Biochemist: The target is a cytoplasmic protein from the Bacteroidota/Chlorobiota group: MDKQILIDLVTKRMPFGKYKGKLLCDIPEHYLVWMHGQGFPEGKLGMWLHTLYEIRLNGLEDILRELRRNY

The starting antibody Fv, numbered sequentially along each chain, is: VH: EVQLVQSGAEVKKPGSSVKVSCKASGGTSELYAYSWVRQAPGQGLEWMGGILPPEDWKNYAQKFQGRVTITADESTSTAYMELSSLRSEDTAVYYCARLGFGPGGDLIWGQGTLVTVSS VL: NFMLTQPHSVSESPGKTVTISCTRSSGSIGSFNVYWYQQRPGSAPTTVIYRTTERASGVPDRFSGSIDSSSNSASLTISGLKTEDEADYYCQSNDRSLNVIVFGGGTKLTVL

Structural biologist: All the structures and binding effects here are computed, not measured.

Biochemist: Heavy-chain Glu30 rests against target Ile5, while light-chain Leu98 makes no steady contact. What do E30L and L98Y do to binding?

Structural biologist: Predicted binding suffers badly. The complex cannot be modelled reliably, so contacts offer no explanation. The start remains the working design.

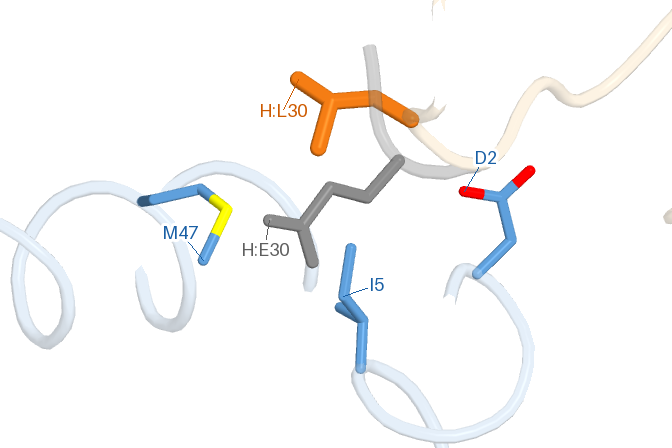
Heavy-chain E30L near target Asp2, Ile5 and Met47, with the old side chain gray, the new one orange and target residues blue. Each close-up shows one of several predicted models, with close polar atoms joined by dashes; the discussion ignores those that don't recur across predictions.

Biochemist: Light-chain Asn33 touches target Leu57, and their backbones hydrogen-bond. Before I order N33F, does it hurt binding?

Structural biologist: No, it is predicted to help, and joins the working design. The phenylalanine keeps the backbone bond and lies against target Tyr53, Glu54, Leu57 and Asn58. Covering more of that helix probably outweighs the lost hydrogen bond between light-chain Arg51 and target His50.

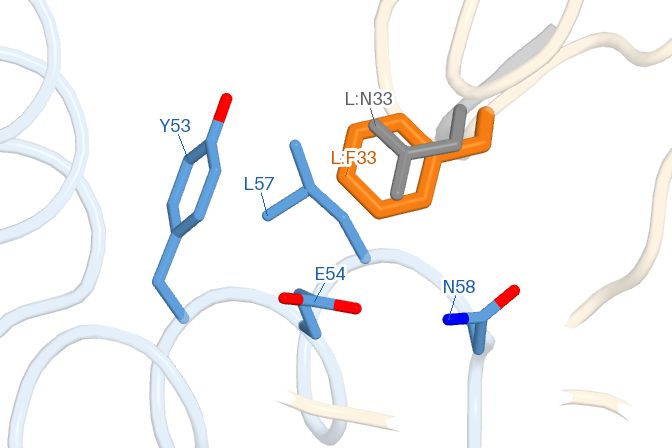
Light-chain N33F beside target Tyr53, Glu54, Leu57 and Asn58.

Biochemist: Next to that ring, light-chain Phe32 contacts target Leu57 and Gly59. Is light-chain F32L with F33Q a stronger binder?

Structural biologist: No, it models as far weaker. The pose shifts, Leu32 disengages, and Gln33 reaches only target Leu57. Losing both rings may leave too little nonpolar surface there.

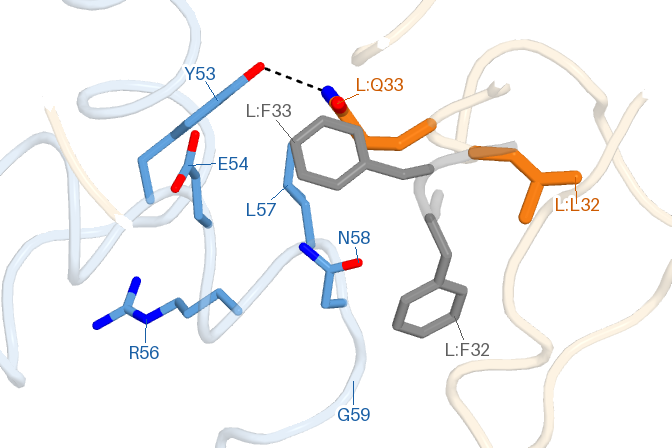
Light-chain F32L and F33Q near target Tyr53, Leu57 and Gly59.

Biochemist: Characterise heavy-chain E30G, A33Y and F101L. Glu30 now only grazes the target, Ala33 has no steady partner, and Phe101 meets target Glu54, Ile55 and Leu60.

Structural biologist: Predicted binding improves greatly, and all three carry forward. Gly30's backbone hydrogen-bonds to target Asp2, while Tyr33 and Leu101 both touch target Leu60. Heavy-chain Trp57 gains a hydrogen bond to target Glu66, and heavy-chain Leu99 reaches target Asn58. Enclosing Leu60 and removing an acid near Asp2 could both help, but their contributions cannot be separated.

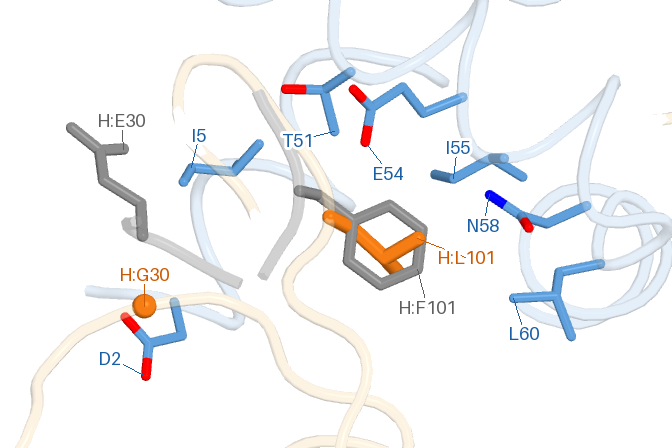
Heavy-chain F101L and E30G with target Asp2, Glu54 and Leu60.

Biochemist: Heavy-chain Leu31 touches target Leu6, and heavy-chain Gly102's backbone bonds to target Glu54. Would L31K with G102Y hurt?

Structural biologist: Yes, computed binding suffers severely. In a shifted pose, Lys31 merely brushes target Met1, Tyr102 finds no partner, and heavy-chain Pro103 leaves target Met47 and His50. Either the added charge or the bulk could be responsible.

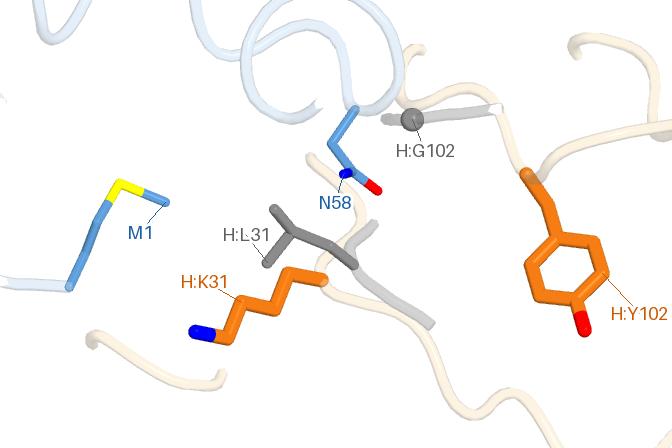
Heavy-chain G102Y and L31K near target Met1 and Asn58, with the old binder overlaid on the new pose.

Biochemist: Heavy-chain Ser29 hardly reaches target Asp2. Is S29N stronger?

Structural biologist: No, it is expected to bind about as well, so serine stays. The asparagine only skims target Met1, suggesting a peripheral position.

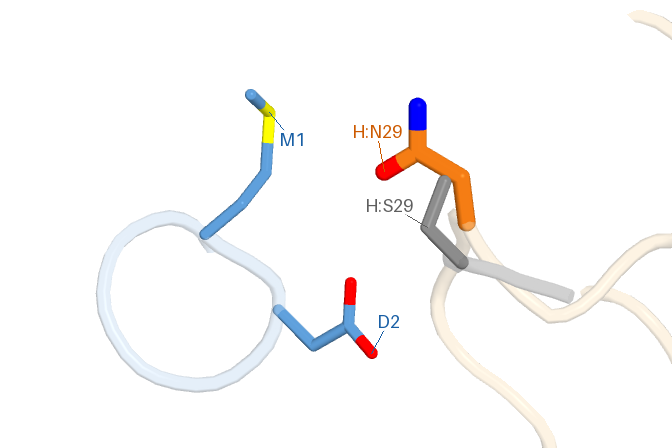
Heavy-chain S29N near target Met1 and Asp2.

Biochemist: How do heavy-chain Y33M and E55D with light-chain N94E affect binding? The old residues contact target Leu60, Lys3 and Asn58 respectively, Glu55 through a salt bridge.

Structural biologist: Predicted binding suffers greatly. Met33 and Glu94 keep their partners, but the shorter Asp55 loses the bridge. Heavy-chain Trp57's hydrogen bond and Leu99's contact also go, so the cost may be shared.

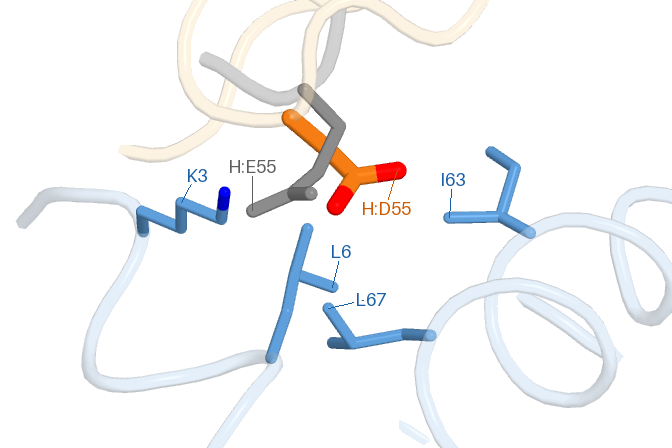
Heavy-chain E55D near target Lys3, Leu6 and Ile63.

Biochemist: Heavy-chain Gly30 bonds to target Asp2, and light-chain Phe33 covers the helix around target Leu57. Do G30S and F33N hurt?

Structural biologist: Yes, modelled binding suffers. Ser30 loses its bond. Asn33 hydrogen-bonds to target Glu54, but heavy-chain Gly102 stops doing so, and the polar contact seems a poor replacement for the ring's coverage.

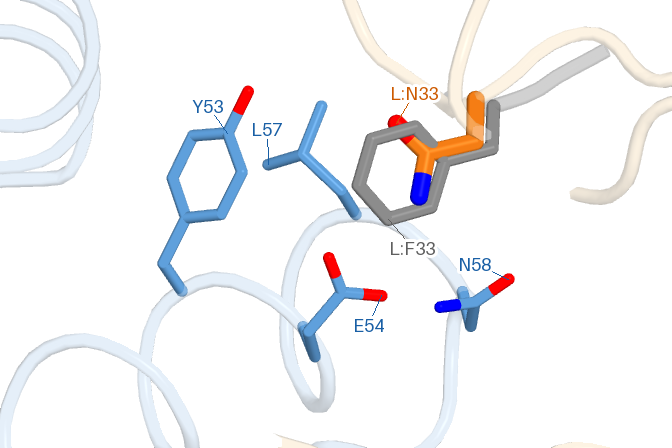
Light-chain F33N beside target Tyr53, Glu54, Leu57 and Asn58.

Biochemist: Heavy-chain Pro54 sits against target Asp2 and Lys3, and heavy-chain Pro103 against target Met47 and His50. Is P54Y with P103T stronger?

Structural biologist: No, it is predicted to be weaker. Tyr54 bonds to target Lys3's backbone and touches target Leu6, but Thr103 abandons the proline's patch. That loss, or greater loop flexibility, may outweigh the gains.

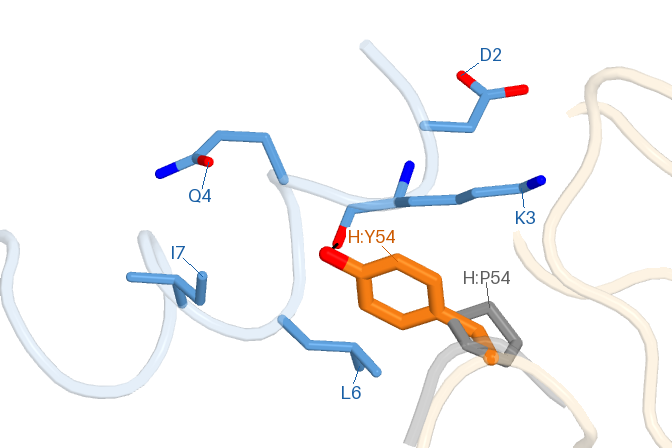
Heavy-chain P54Y near target Asp2, Lys3 and Leu6.

Biochemist: Characterise heavy-chain L31T and W57F with light-chain N94Y. Leu31 touches target Leu6, Asn94 touches target Asn58, and Trp57 spans target Leu60 and Ile63 while bonding to Glu66.

Structural biologist: Computed binding falls sharply. Tyr94 gains a hydrogen bond to target Asn58, but Thr31 scarcely makes contact, and Phe57 loses target Leu60 and the Glu66 bond. Shrinking two hydrophobic side chains is a plausible cause.

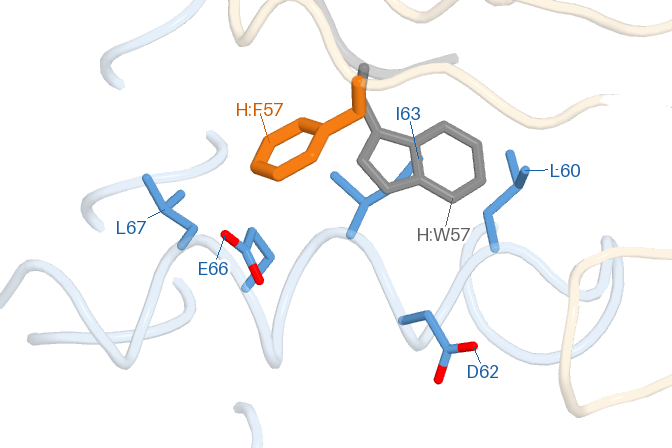
Heavy-chain W57F near target Leu60, Ile63 and Glu66.

Biochemist: Would heavy-chain G100A and P103N with light-chain F33I hurt? Gly100 grazes target Glu54, Pro103 meets target Met47 and His50, and Phe33 covers its helical patch.

Structural biologist: Yes, predicted binding suffers. Ala100 remains marginal, Asn103 disengages, and Ile33 keeps target Leu57 but not the backbone bond. Reduced packing in both loops probably contributes.

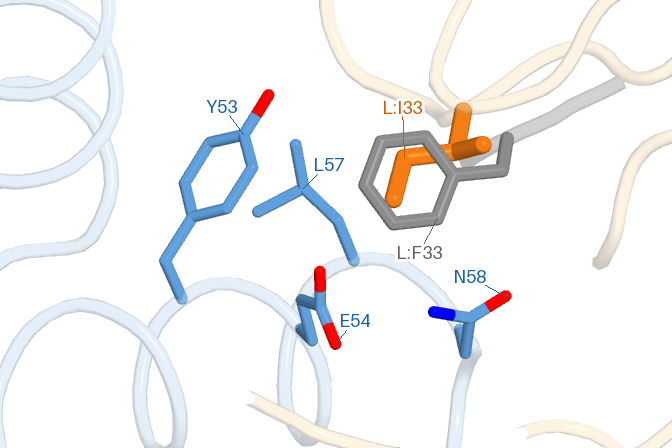
Light-chain F33I beside target Tyr53, Glu54, Leu57 and Asn58.

Biochemist: Heavy-chain Leu52 contacts target Ile63, while light-chain Ser31 brushes target Glu29 and Leu57. Is L52D with S31T stronger?

Structural biologist: No, it is computed to be far weaker. No dependable pose emerges, so I can only suspect the cost of burying a carboxylate against isoleucine.

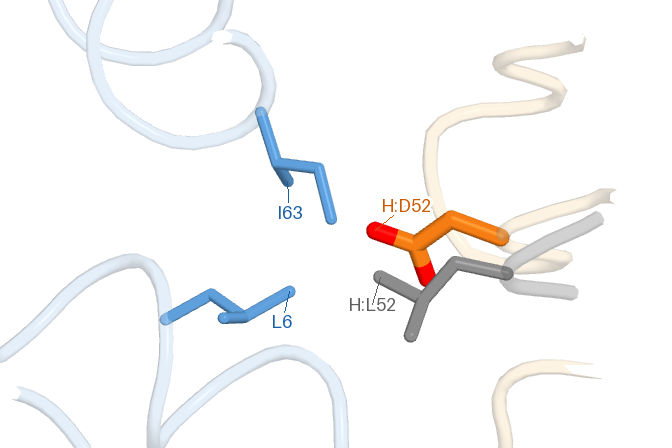
Heavy-chain L52D overlaid on the earlier pose, near target Leu6 and Ile63.

Biochemist: Heavy-chain Leu101 lies against target Glu54 and Leu60. What does L101H do?

Structural biologist: Predicted binding suffers greatly. Histidine still touches target Leu60, but heavy-chain Gly102 loses its bond to target Glu54, and heavy-chain Pro54 and Leu99 lose contacts. A polar ring probably fits this site poorly and unsettles the loop.

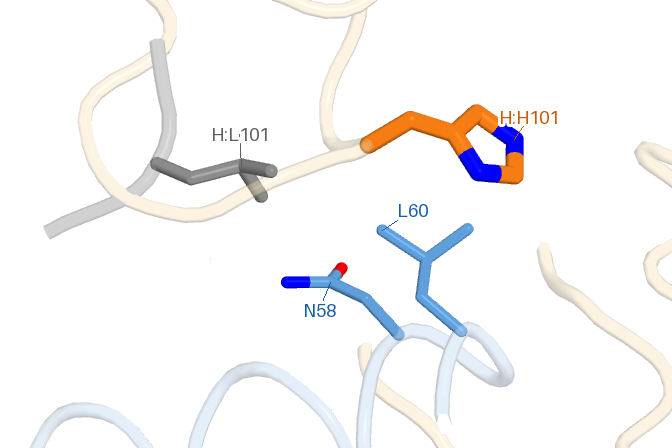
Heavy-chain L101H near target Asn58 and Leu60, with the old binder overlaid on the new pose.

Biochemist: Before I order heavy-chain G30Y with light-chain Y35L and N94L, do they hurt? Gly30 bonds to target Asp2, and Tyr35 to target Asn58, which Asn94 also touches.

Structural biologist: Yes, badly, in the prediction. Both bonds disappear, as does heavy-chain Gly102's, although Leu94 contacts target Asn58 and Gly59. Depriving Asn58 of polar neighbours may be part of the cost.

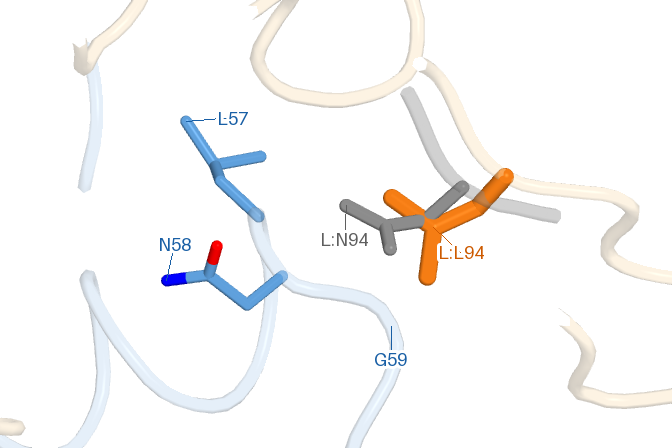
Light-chain N94L near target Leu57, Asn58 and Gly59.

Biochemist: Is heavy-chain G30S with light-chain F32A and F33L stronger? That replaces the glycine bonded to target Asp2 and both rings on target Leu57.

Structural biologist: No, it models about the same, and the working design stands. Ser30 and Ala32 make only glancing contact, but Leu33 retains target Tyr53, Leu57 and the backbone bond. Light-chain Asn94 and Arg96 gain contacts around target Leu57, perhaps compensating.

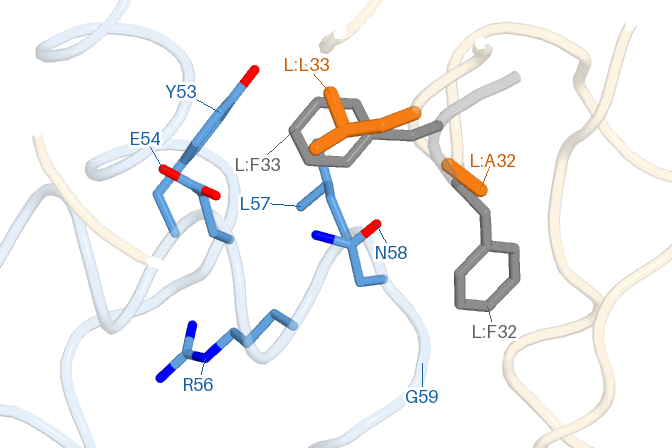
Light-chain F33L and F32A near target Tyr53, Arg56 and Leu57.

Biochemist: Characterise heavy-chain S29F and W57Y with light-chain F33Y. Ser29 skims target Asp2, Trp57 engages target Leu60, Ile63 and Glu66, and Phe33's patch includes target Tyr53.

Structural biologist: Predicted binding suffers in this round. Phe29 finds no partner, and Tyr57 loses target Leu60 and the Glu66 bond. Light-chain Tyr33 leaves target Tyr53 and bonds to target Glu54, which loses its bond to heavy-chain Gly102. The new hydroxyl may compete for that glutamate.

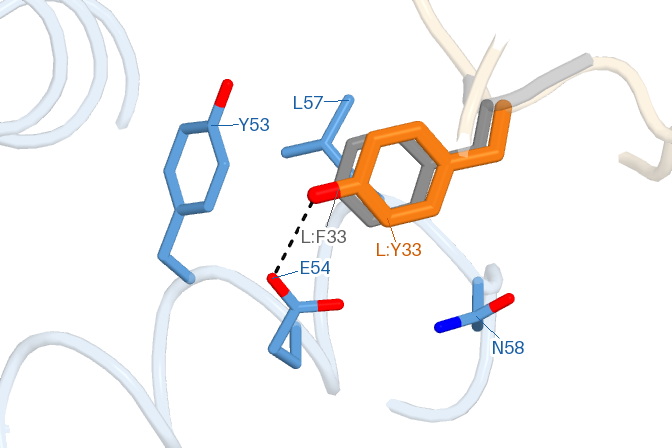
Light-chain F33Y beside target Tyr53, Glu54, Leu57 and Asn58.

Biochemist: Light-chain Asn99 hydrogen-bonds to target Asp62. Does N99S hurt?

Structural biologist: No, it is predicted to be essentially neutral, and is not adopted. Serine loses the bond, which may be worth little in competition with water.

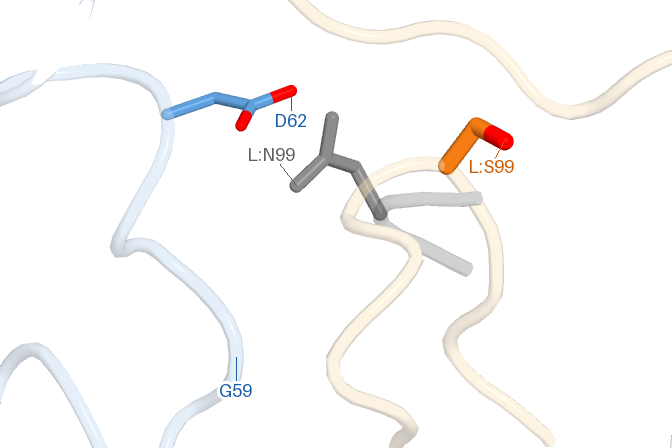
Light-chain N99S near target Gly59 and Asp62.

Biochemist: Heavy-chain Glu55 forms a salt bridge with target Lys3, and light-chain Phe32 touches target Leu57 and Gly59. Is E55I with F32S stronger?

Structural biologist: Yes, it is predicted to be stronger, and both substitutions are kept. Ile55 nestles against target Lys3, Leu6 and Ile63, plausibly repaying the lost bridge with hydrophobic contact. Ser32 only grazes target Leu57, but light-chain Asn94 bonds to that residue's backbone and light-chain Arg96 reaches target Arg56. Either substitution could supply the gain.

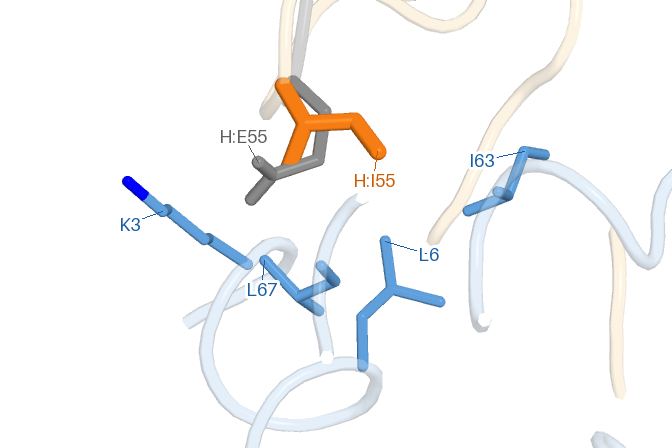
Heavy-chain E55I near target Lys3, Leu6 and Ile63.

Biochemist: Which design ranks highest overall?

Structural biologist: This one, with heavy-chain E30G, A33Y, E55I and F101L and light-chain F32S and N33F. Its interface is confidently modelled, and its predicted binding is far better than the start's: VH: EVQLVQSGAEVKKPGSSVKVSCKASGGTSGLYYYSWVRQAPGQGLEWMGGILPPIDWKNYAQKFQGRVTITADESTSTAYMELSSLRSEDTAVYYCARLGLGPGGDLIWGQGTLVTVSS VL: NFMLTQPHSVSESPGKTVTISCTRSSGSIGSSFVYWYQQRPGSAPTTVIYRTTERASGVPDRFSGSIDSSSNSASLTISGLKTEDEADYYCQSNDRSLNVIVFGGGTKLTVL

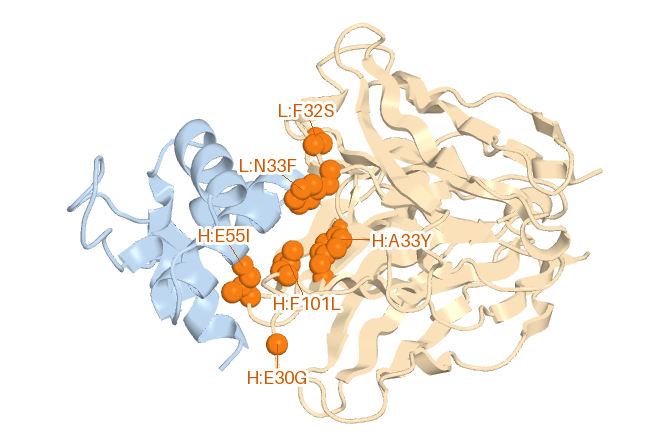
The final complex, with the target pale blue, the binder pale orange and side chains that differ from the start as orange spheres.

Biochemist: So what does this target want from a binder?

Structural biologist: The predictions favor hydrophobic cover over target Leu6, Leu60 and Ile63, supplied by heavy-chain Leu31, Tyr33, Leu52, Ile55, Trp57 and Leu101. They also favor light-chain Phe33 on the helix around target Leu57, and heavy-chain Pro103 on target Met47 and His50. The preferred polar contacts run from heavy-chain Gly30 and Gly102 to target Asp2 and Glu54, and from light-chain Tyr35 and Asn94 to the region around target Asn58.

Single substitutions support phenylalanine over asparagine at light-chain 33 and leucine over histidine at heavy-chain 101. The other preferences are less certain because they come from combinations. Heavy-chain 29 and light-chain 32 and 99 appear more tolerant. The predictions argue against putting charged or polar groups in the hydrophobic positions, shrinking heavy-chain Trp57, or adding hydrogen bonds at the expense of packing.